The target was a flavodoxin-like domain-containing protein from the hookworm family Ancylostomatidae, possibly just one domain of it.

Target sequence: MGAQGDFVILYGSHTGQAESIAKLIKERAEIVGLQPRLYTLDENEKQFHLEKEPFAVIVVSSTGDGDAPENAARFVRRLMRKSLKRNLLEDLDYALLGLGDSNYSTFQGVPKKIDTQLKYLGATPIIETGHADDQVGLVTE

Starting nanobody, numbered sequentially along the chain: QVQLVESGGGLVQAGGSLRLSCAASGSISGFIFLGWYRQAPGKQRELVAAILLNTPKAYADSVKGRFTLSRDNAKNTVYLQMNSLKPEDTAVYYCNVLGGNSYWGQGTQVTVSS

The predicted pose of the binder on its target:
Amino acid sequence: MGAQGDFVILYGSHTGQAESIAKLIKERAEIVGLQPRLYTLDENEKQFHLEKEPFAVIVVSSTGDGDAPENAARFVRRLMRKSLKRNLLEDLDYALLGLGDSNYSTFQGVPKKIDTQLKYLGATPIIETGHADDQVGLVTE
Amino acid sequence: QVQLVESGGGLVQAGGSLRLSCAASGSISGFIFLGWYRQAPGKQRELVAAILLNTPKAYADSVKGRFTLSRDNAKNTVYLQMNSLKPEDTAVYYCNVLGGNSYWGQGTQVTVSS
């Protein structure tokens, strides 16, 4: 499966939480013998090319207003371009972890926009989209 | 916030078996990492067994062939089947899961007597 060996961990972080989780994933991958590369989402088309990656782990948050974090804003804007071919990402497997408050109007924020668009462009999710929520008691009740 | 509750620890004779359970208060199907660590007195916490994404299960060399990690997504539970136990396996065993956050249980004591 696409997670064996080399893969990329990509993050978009407003408060540092997504960055911290991305770094922790890298550490856990290293413990089990993998060596993933780590970038911000905005380094796409600069340090890596998403359409050429076999597997990506994406950790991303929305801001309090539902906007993309500063280090993911270019990525999101370019991902949403109507000129992109629907099969652009057909070779990409991904796991997406969204950070945000699932009980408020921003529930369909940046992580959901990215997840929906990745699928539209042909990418295959390999896990359910995960969400972190500091108010888990409200979500789980 | 996901709560994890380990169970199944206890006192067992060398050569015996135990099955540890880690019950999560929410879905584990979206977690990237599911694993068991252990910490013996005076030692650092060490990885025992883990699943990262869809990679093959990883085991510490000291437990390969004796321990088996498994998961039941319908019950939101991770298991560690421990066979052929040795006194060196004595430790507090902790469940750890990683998704949008890292969550740890409080631990369950395993004591293997000679």
């Amino acid at each position: 499966m696409g997670a064996q060996g080399d893969f990329v961990i990509l993050y978009g972080s407003h408060t540092g939480q997504a960055e911290s989780i991305a770094k922790l994933i890298k550490e856990r991958a290293e413990i089990v013998g993998l060596q993933p590369r780590l970038y911000t989402l905005d380094e796409n088309e600069k340090q890596f090319h998403l359409e050429k990656e076999p597997f990506a782990v994406i950790v991303v948050s929305s801001t309090g207003d539902g906007d993309a974090p500063e280090n993911a804003a270019r990525f999101v804007r370019r991902l949403m371009r109507k000129s992109l071919k629907r099969n652009l990402l057909e070779d990409l497997d991904y796991a997406l972890l969204g950070l945000g408050d699932s009980n408020y109007s921003t529930f369909q924020g940046v992580p959901k926009k990215i997840d929906t668009q990745l699928k539209y462009l042909g990418a295959t999710p390999i896990i359910e989209t995960g969400h972190a929520d500091d108010q888990v008691g409200l979500v789980t009740e | 916030q996901v709560q994890l509750v380990e169970s199944g620890g206890g006192l067992v004779q060398a050569g015996g078996s135990l099955r540890l359970s880690c019950a999560a208060s929410g879905s584990i199907s979206g977690f990237i990492f599911l694993g068991w660590y252990r910490q013996a007195p005076g030692k650092q916490r060490e990885l025992v067994a883990a699943i990262l994404l869809n990679t093959p299960k990883a085991y510490a060399d000291s437990v390969k062939g004796r321990f088996t990690l498994s998961r039941d997504n319908a019950k939101n539970t991770v298991y560690l089947q421990m066979n052929s136990l040795k006194p060196e396996d004595t430790a507090v065993y902790y469940c750890n899961v990683l998704g949008g956050n890292s969550y740890w249980g409080q631990g369950t004591q395993v004591t293997v007597s000679s």

Every structure and every effect on binding described here was predicted by a computer model, and none was measured.

## Design 1: N96E

It seemed that N96E left predicted affinity for the target higher than at the start. The binder's Asn96, in CDR3, had made a hydrogen bond to Arg28 on a target helix. Glu96 packed against that arginine and formed a salt bridge with it, and the binder shifted its pose. Glutamate reaches farther than asparagine and carries a negative charge, which probably made it a better partner for the positive arginine. This became the working design.

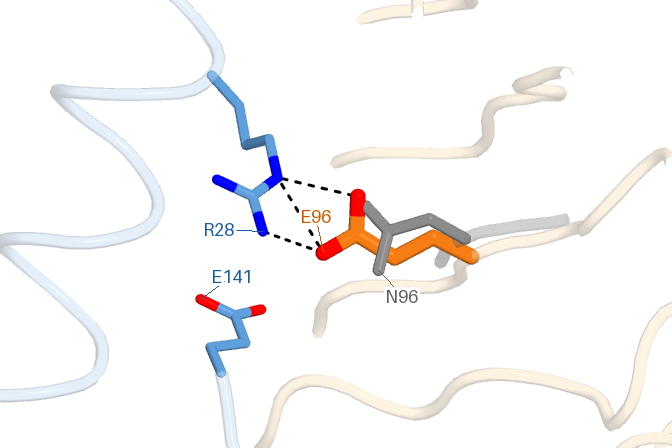
The N96E swap beside the target's Arg28 and Glu141, with the old side chain in gray, the new one in orange and target residues in blue. Here and below, any dashes link polar atoms that lie close in one sampled model; only those that persist from model to model count as bonds in the text.

## Design 2: G30S and L98Y

For G30S with L98Y, the model expected binding to fall. In CDR1, Gly30 had only grazed the target's Leu97 and Ile127, whereas Ser30 rested against its Glu128. In CDR3, Leu98 had lain across the target's Leu24, Ile25 and Arg28. Tyr98 kept Ile25 and Arg28 but lost Leu24 as the pose moved.

A broad, rigid ring may have fitted this helix surface less well than leucine, though the serine could also have been responsible. Neither swap was kept.

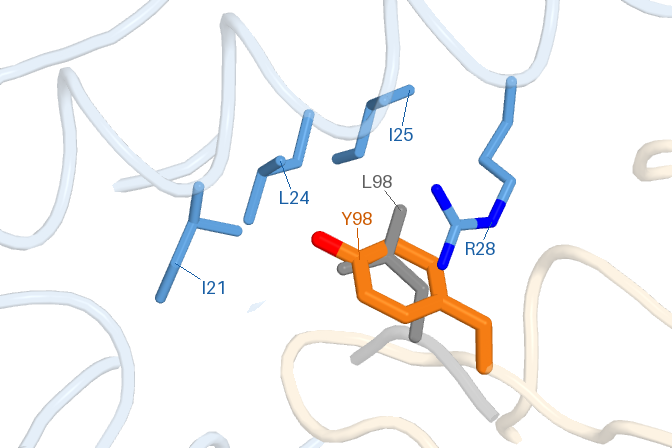
The L98Y swap with the target's Ile21, Leu24, Ile25 and Arg28.

## Design 3: L52I and L53W

With L52I and L53W included, the binder was predicted to underperform the working design. Both positions lie in CDR2. Leu52 had nestled against the target's Phe7, Ala29 and Val32, while Ile52 met Arg28 and Ala29 instead. Leu53 had touched the target's Phe55, and the much larger Trp53 extended that contact to Ala95 and Ile126. In the altered pose, the binder's Asn54 also reached Phe55.

The added contacts did not pay off. Losing Leu52's hydrophobic partners or making room for tryptophan could each have been costly, and both swaps were dropped.

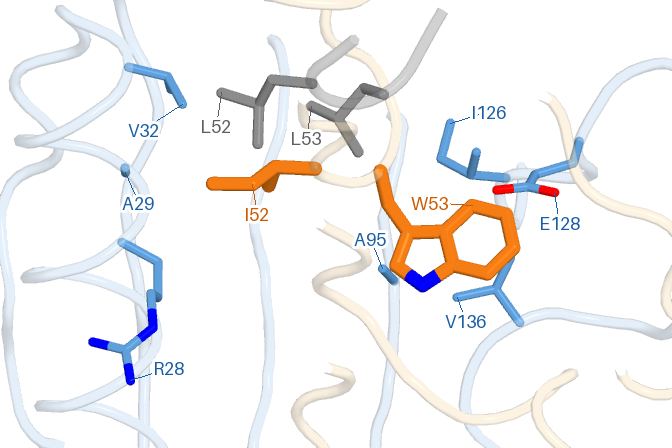
The L52I and L53W swaps among target residues including Arg28, Ala29, Val32, Ala95 and Ile126.

## Design 4: S102D

Next came S102D, and predicted affinity improved greatly. Ser102, in CDR3, had hardly reached the target's Leu24 and Arg28. With a shift in pose, Asp102 settled against Leu24 and formed a salt bridge with Arg28.

Arginine spreads its charge over a wide, flat group that can engage more than one carboxylate. The likely explanation was that Asp102 joined Glu96 in holding it, putting a nearly idle position to work. S102D entered the working design alongside N96E.

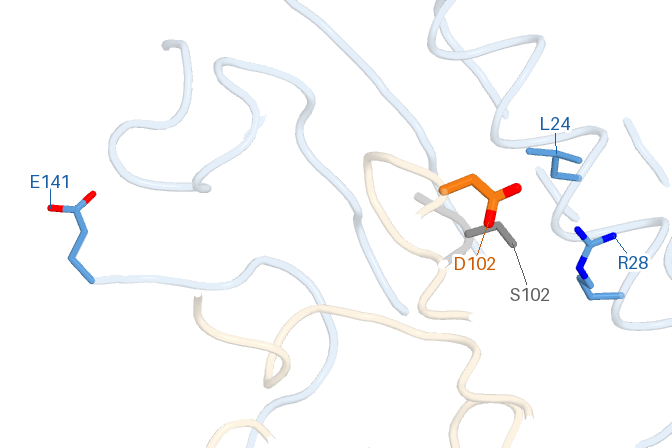
The S102D swap near the target's Leu24, Arg28 and Glu141.

## Design 5: F33I and P56L

It appeared that F33I and P56L together left predicted affinity much lower. Phe33, in CDR1, had leaned on the target's Arg28, and Ile33 did too. Pro56, in CDR2, had no consistent partner, while Leu56 touched the target's Met1. The binder's Leu53 also lost a contact with the target's Ile126.

An aromatic ring can interact favorably with arginine's charge in a way isoleucine cannot, and removing proline can loosen a loop. Either might have mattered, and the pair was set aside.

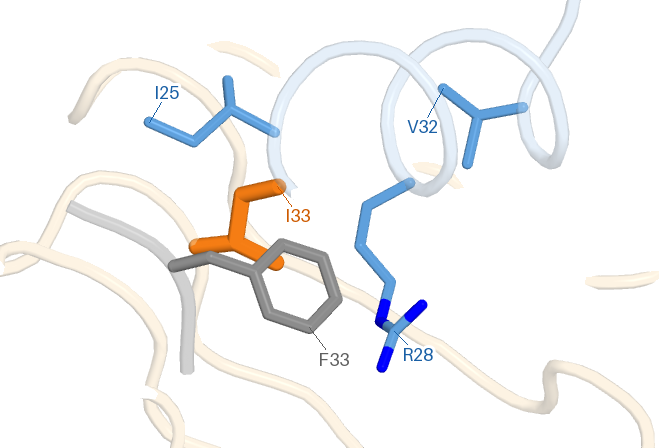
The F33I swap with the target's Ile25, Arg28 and Val32.

## Design 6: E96Q

For E96Q, the model expected binding to fall steeply. Glu96's packing and salt bridge with the target's Arg28 gave way to a hydrogen bond from Gln96. The pose changed, and the binder's framework residue Tyr37 lost its own hydrogen bond to Arg28, although its Thr55 gained contact with the target's Leu34.

Glutamine is almost the same size and shape as glutamate but is neutral. Together with the earlier result for asparagine, this pointed to charge as the important property at position 96. Glu96 stayed.

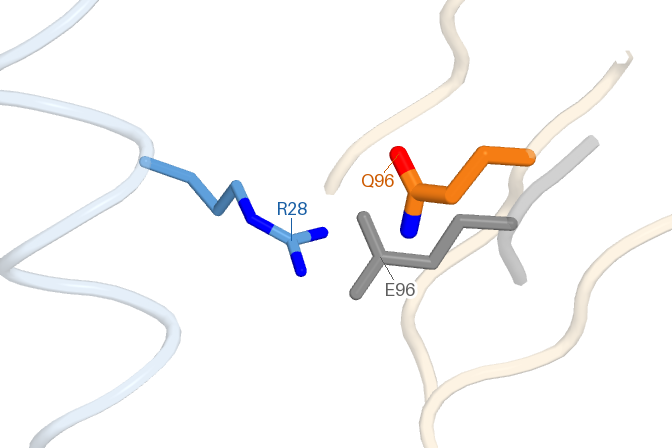
The E96Q swap next to the target's Arg28.

## Design 7: F31Y and I51L

With F31Y and I51L in place, the binder was predicted to track the working design closely. Phe31, in CDR1, had made no lasting contact, and Tyr31 only brushed the target's Ile127. Position 51, in CDR2, had no regular partner as either isoleucine or leucine. The pose moved and the binder's Leu53 came away from the target's Ile126.

These conservative swaps probably changed little because neither side chain did much at the interface. They were not carried forward.

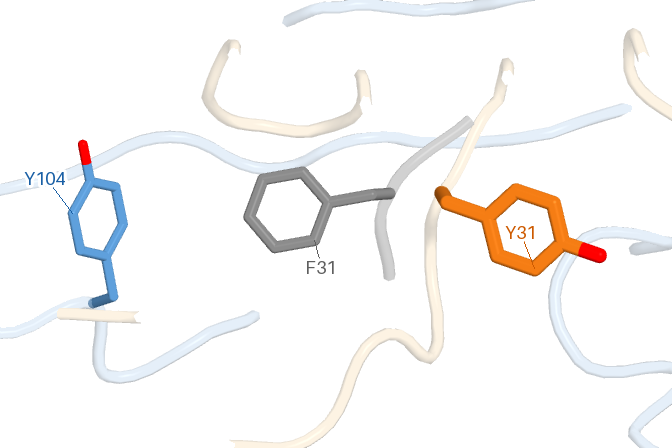
The F31Y swap shown with the target's Tyr104.

## Design 8: N54Q and L98Y

N54Q was paired with L98Y, and predicted affinity worsened sharply. In CDR2, Gln54 preserved Asn54's packing against the target's Ile126 and added a hydrogen bond to that residue's backbone. Tyr98, however, held only the target's Leu24, giving up Leu98's contacts with Ile25 and Arg28. As the binder repositioned, Leu53 lost its packing against Ile126, Glu96 against Arg28, and Asp102 against Leu24.

Tyr98 had now appeared in two designs with weaker predicted binding, each time covering less of the helix. That made it a suspect, but it was never tested alone. Both swaps were discarded.

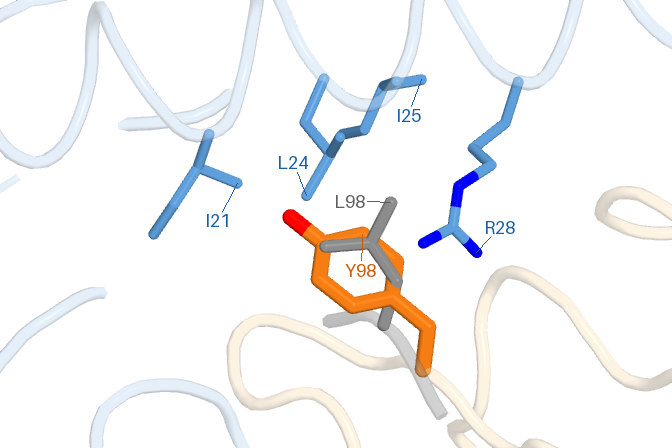
The L98Y swap alongside the target's Ile21, Leu24, Ile25 and Arg28.

## Design 9: N101S

N101S seemed to leave predicted affinity about where it was. Asn101, in CDR3, had just skimmed the target's Ile21, and Ser101 did the same. The pose shifted and the binder's Leu53 again lost the target's Ile126, at no evident cost. Position 101 appeared too peripheral for the choice between these small polar residues to matter, so the working design kept asparagine.

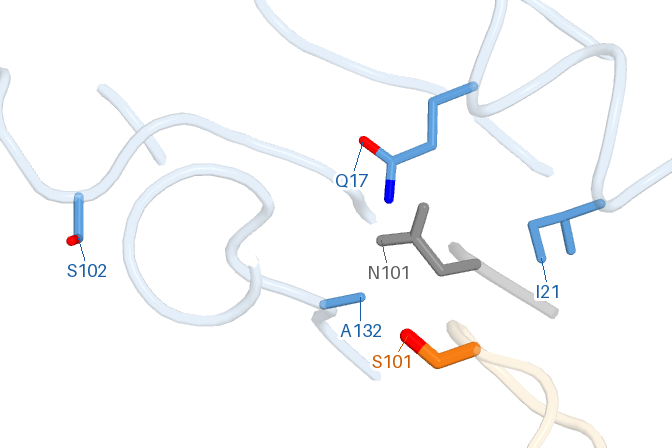
The N101S swap with the target's Gln17, Ile21, Ser102 and Ala132.

## Design 10: F31Y

For F31Y alone, the model expected binding to hold. The pose moved, but neither Phe31 nor Tyr31 kept up a contact with the target, so the added hydroxyl apparently had nothing to engage. The result also suggested that I51L had been roughly neutral in Design 7. Phe31 remained.

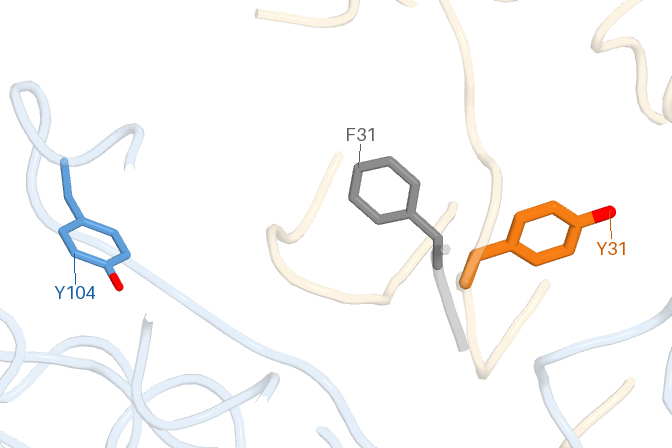
The single F31Y swap, drawn with the target's Tyr104.

## Design 11: F33I

Carrying F33I by itself, the binder was predicted to fall short of the working design. Ile33 still touched the target's Arg28, as Phe33 had. Elsewhere, the binder's Gln1 gained a backbone-to-backbone hydrogen bond with the target's Val136 and Leu52 reached its Leu34, while Asn54 lost its Ile126.

Since the Arg28 contact survived, its quality probably mattered, with a flat aromatic ring suiting arginine better than a branched aliphatic group. The drop was smaller than in Design 5, implying that P56L had added to the damage there. Phe33 was retained.

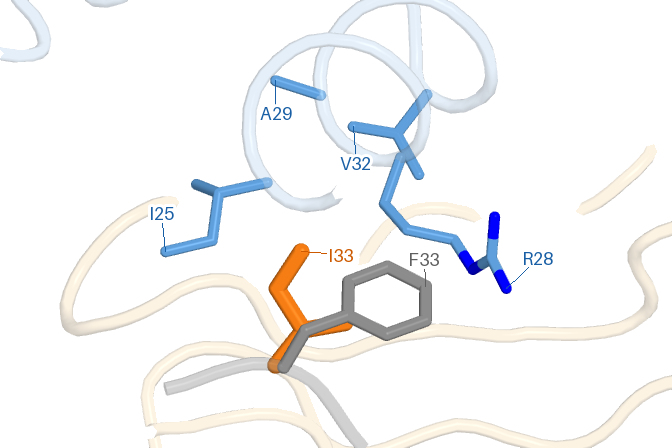
The single F33I swap with the target's Ile25, Arg28, Ala29 and Val32.

## Design 12: I32D and L98M

I32D and L98M went in together, and predicted affinity became far worse. Ile32, in CDR1, had packed against the target's Ile25 and Leu97, and Leu98 against its Leu24, Ile25 and Arg28. After the swaps, the model could not place the binder reliably, so no new contacts could be read.

Burying a charged aspartate among hydrophobic side chains is costly, which made I32D the likelier cause on chemical grounds. A contribution from methionine could not be excluded, and neither swap was kept.

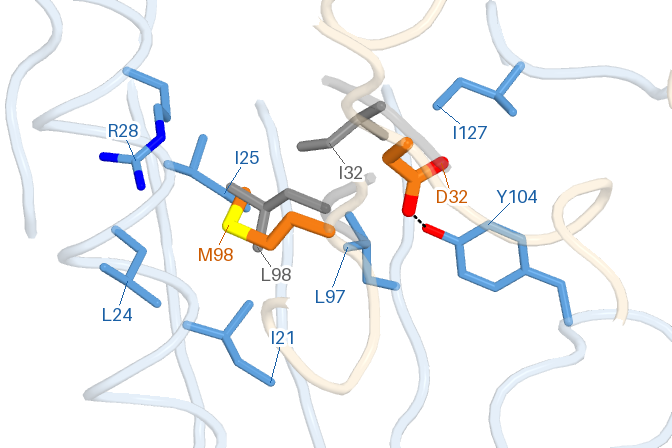
The I32D and L98M swaps with target residues including Leu24, Ile25, Arg28 and Leu97.

## Design 13: L53V and T55K

It looked as though L53V with T55K raised predicted affinity. In CDR2, Val53 kept Leu53's contacts with the target's Phe55 and Ile126 and added Ile127. The binder's Thr55 had scarcely met the target's Leu34. Lys55 lay along the target's Phe7, Leu34 and Phe55 and made a hydrogen bond to the backbone of Gly5. In the new pose, the binder's Leu52 packed against Phe7 and its Asn54 against Phe55.

Lysine's long carbon chain can cover hydrophobic surface while its tip finds a polar partner, and the smaller valine may have let the loop sit closer. Their separate contributions were unknown, and both joined the working design.

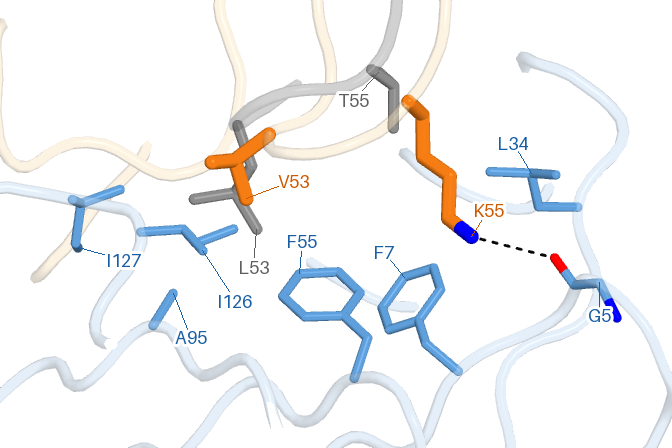
The L53V and T55K swaps with target residues including Gly5, Phe7, Leu34, Phe55, Ile126 and Ile127.

## Design 14: L52G

For L52G, the model expected binding to fall a long way. Leu52 had rested on the target's Phe7 and Ala29, and Gly52 made no dependable contact at all. The pose changed, and the binder's Lys55 lost its packing against the target's Phe7 and Phe55.

Leu52 therefore seemed both to fill a hydrophobic space and to help position the rest of CDR2, which glycine may also have made floppier. Leucine stayed.

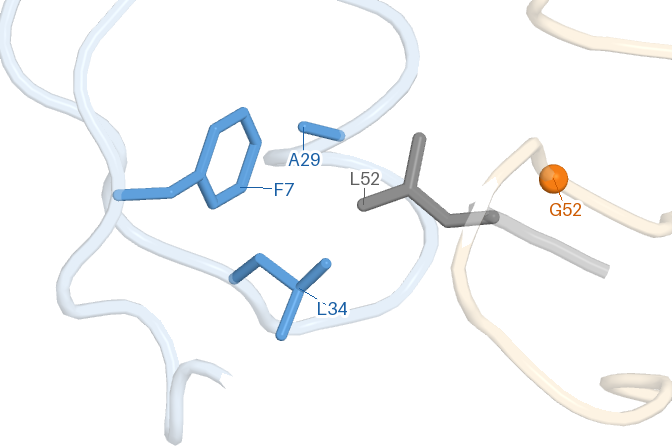
The L52G swap with the target's Phe7, Ala29 and Leu34.

## Design 15: I32L

With I32L included, the binder was predicted to trail the working design. Ile32 had sat against Ile25 on the target's helix and Val57 and Leu97 on its strands. Leu32 kept all of these and added Ile127, while the backbone of the binder's Gly100 gained a hydrogen bond to the target's Gln17.

The contacts did not explain the decline. Isoleucine branches closer to the backbone, and that shape may simply have fitted better. The swap was not adopted.

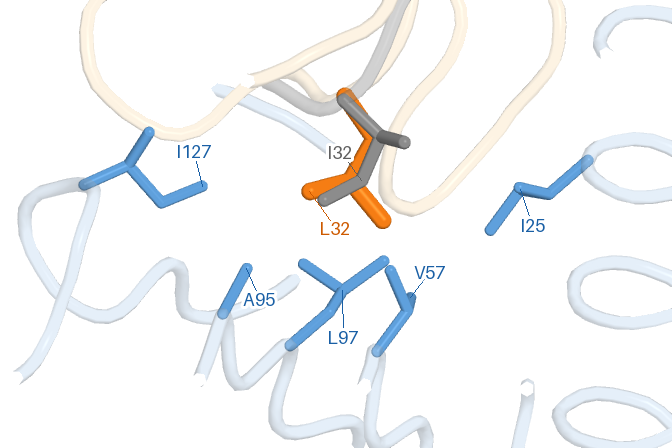
The I32L swap among the target's Ile25, Val57, Ala95, Leu97 and Ile127.

## Design 16: G30D and I32Q

G30D was combined with I32Q, and predicted affinity worsened. Gly30 had lightly touched the target's Leu97, Ile127, Glu128 and Leu138, while Asp30 grazed only Leu97. Gln32 held on to the target's Ile25 but lost Ile32's contacts with Val57 and Leu97. With the pose shifted, the binder's Val53 traded the target's Ile126 for Ala95, and its Arg71 reached Glu128.

A polar amide was probably a poor match for the hydrophobic patch, and Asp30 may have been repelled by Glu128. The two effects could not be separated, and neither swap was kept.

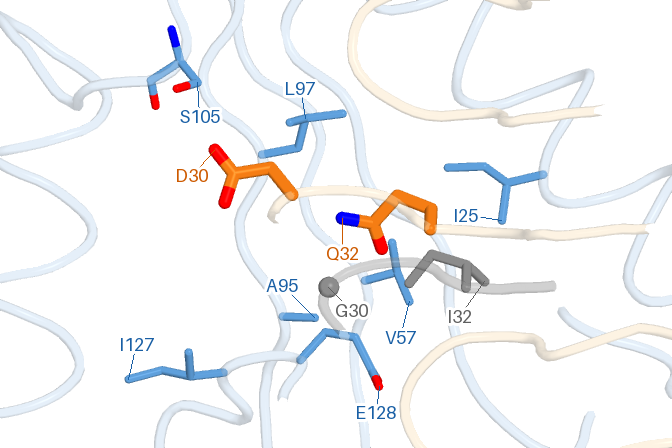
The G30D and I32Q swaps with target residues including Ile25, Val57, Leu97, Ile127 and Glu128.

## The final design

The best overall was Design 13, carrying L53V, T55K, N96E and S102D. It was predicted to bind far better than the starting nanobody, and the model was confident in its interface.

Final sequence: QVQLVESGGGLVQAGGSLRLSCAASGSISGFIFLGWYRQAPGKQRELVAAILVNKPKAYADSVKGRFTLSRDNAKNTVYLQMNSLKPEDTAVYYCEVLGGNDYWGQGTQVTVSS

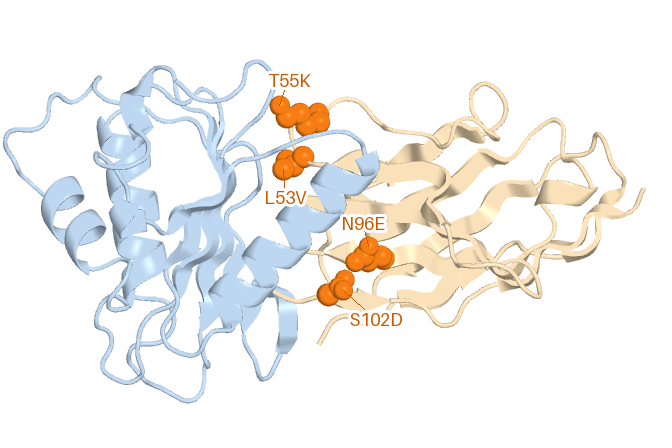
The whole final complex, with the target in pale blue, the binder in pale orange and the side chains that differ from the start as orange spheres.

## What this target wanted

Above all, the predictions favored negative charge around the target's Arg28. The binder's Glu96 and Asp102 formed salt bridges with it, supported by a hydrogen bond from Tyr37 and the aromatic ring of Phe33. Neutral residues at 96 or 102, or isoleucine at 33, gave weaker predicted binding.

Around that center, they favored well-fitted hydrophobic side chains: Ile32 against the target's Ile25, Val57 and Leu97, and Leu52 against its Phe7 and Ala29. Leu98, on the target's Leu24 and Ile25, also looked worth keeping, though it was only replaced alongside other swaps. In CDR2, compact Val53 and long Lys55 were favored as a pair, covering the surface around the target's Phe55. Binder positions 31, 51 and 101 tolerated conservative changes without gaining from them.

The predictions argued against removing the side chain at 52 or putting even leucine at 32. Less certainly, they disfavored polar or charged residues at 32, large rings at 53 or 98, and leucine in place of Pro56. Extra contacts alone did not ensure better predicted binding, and matching the target's charge and shape appeared to matter more.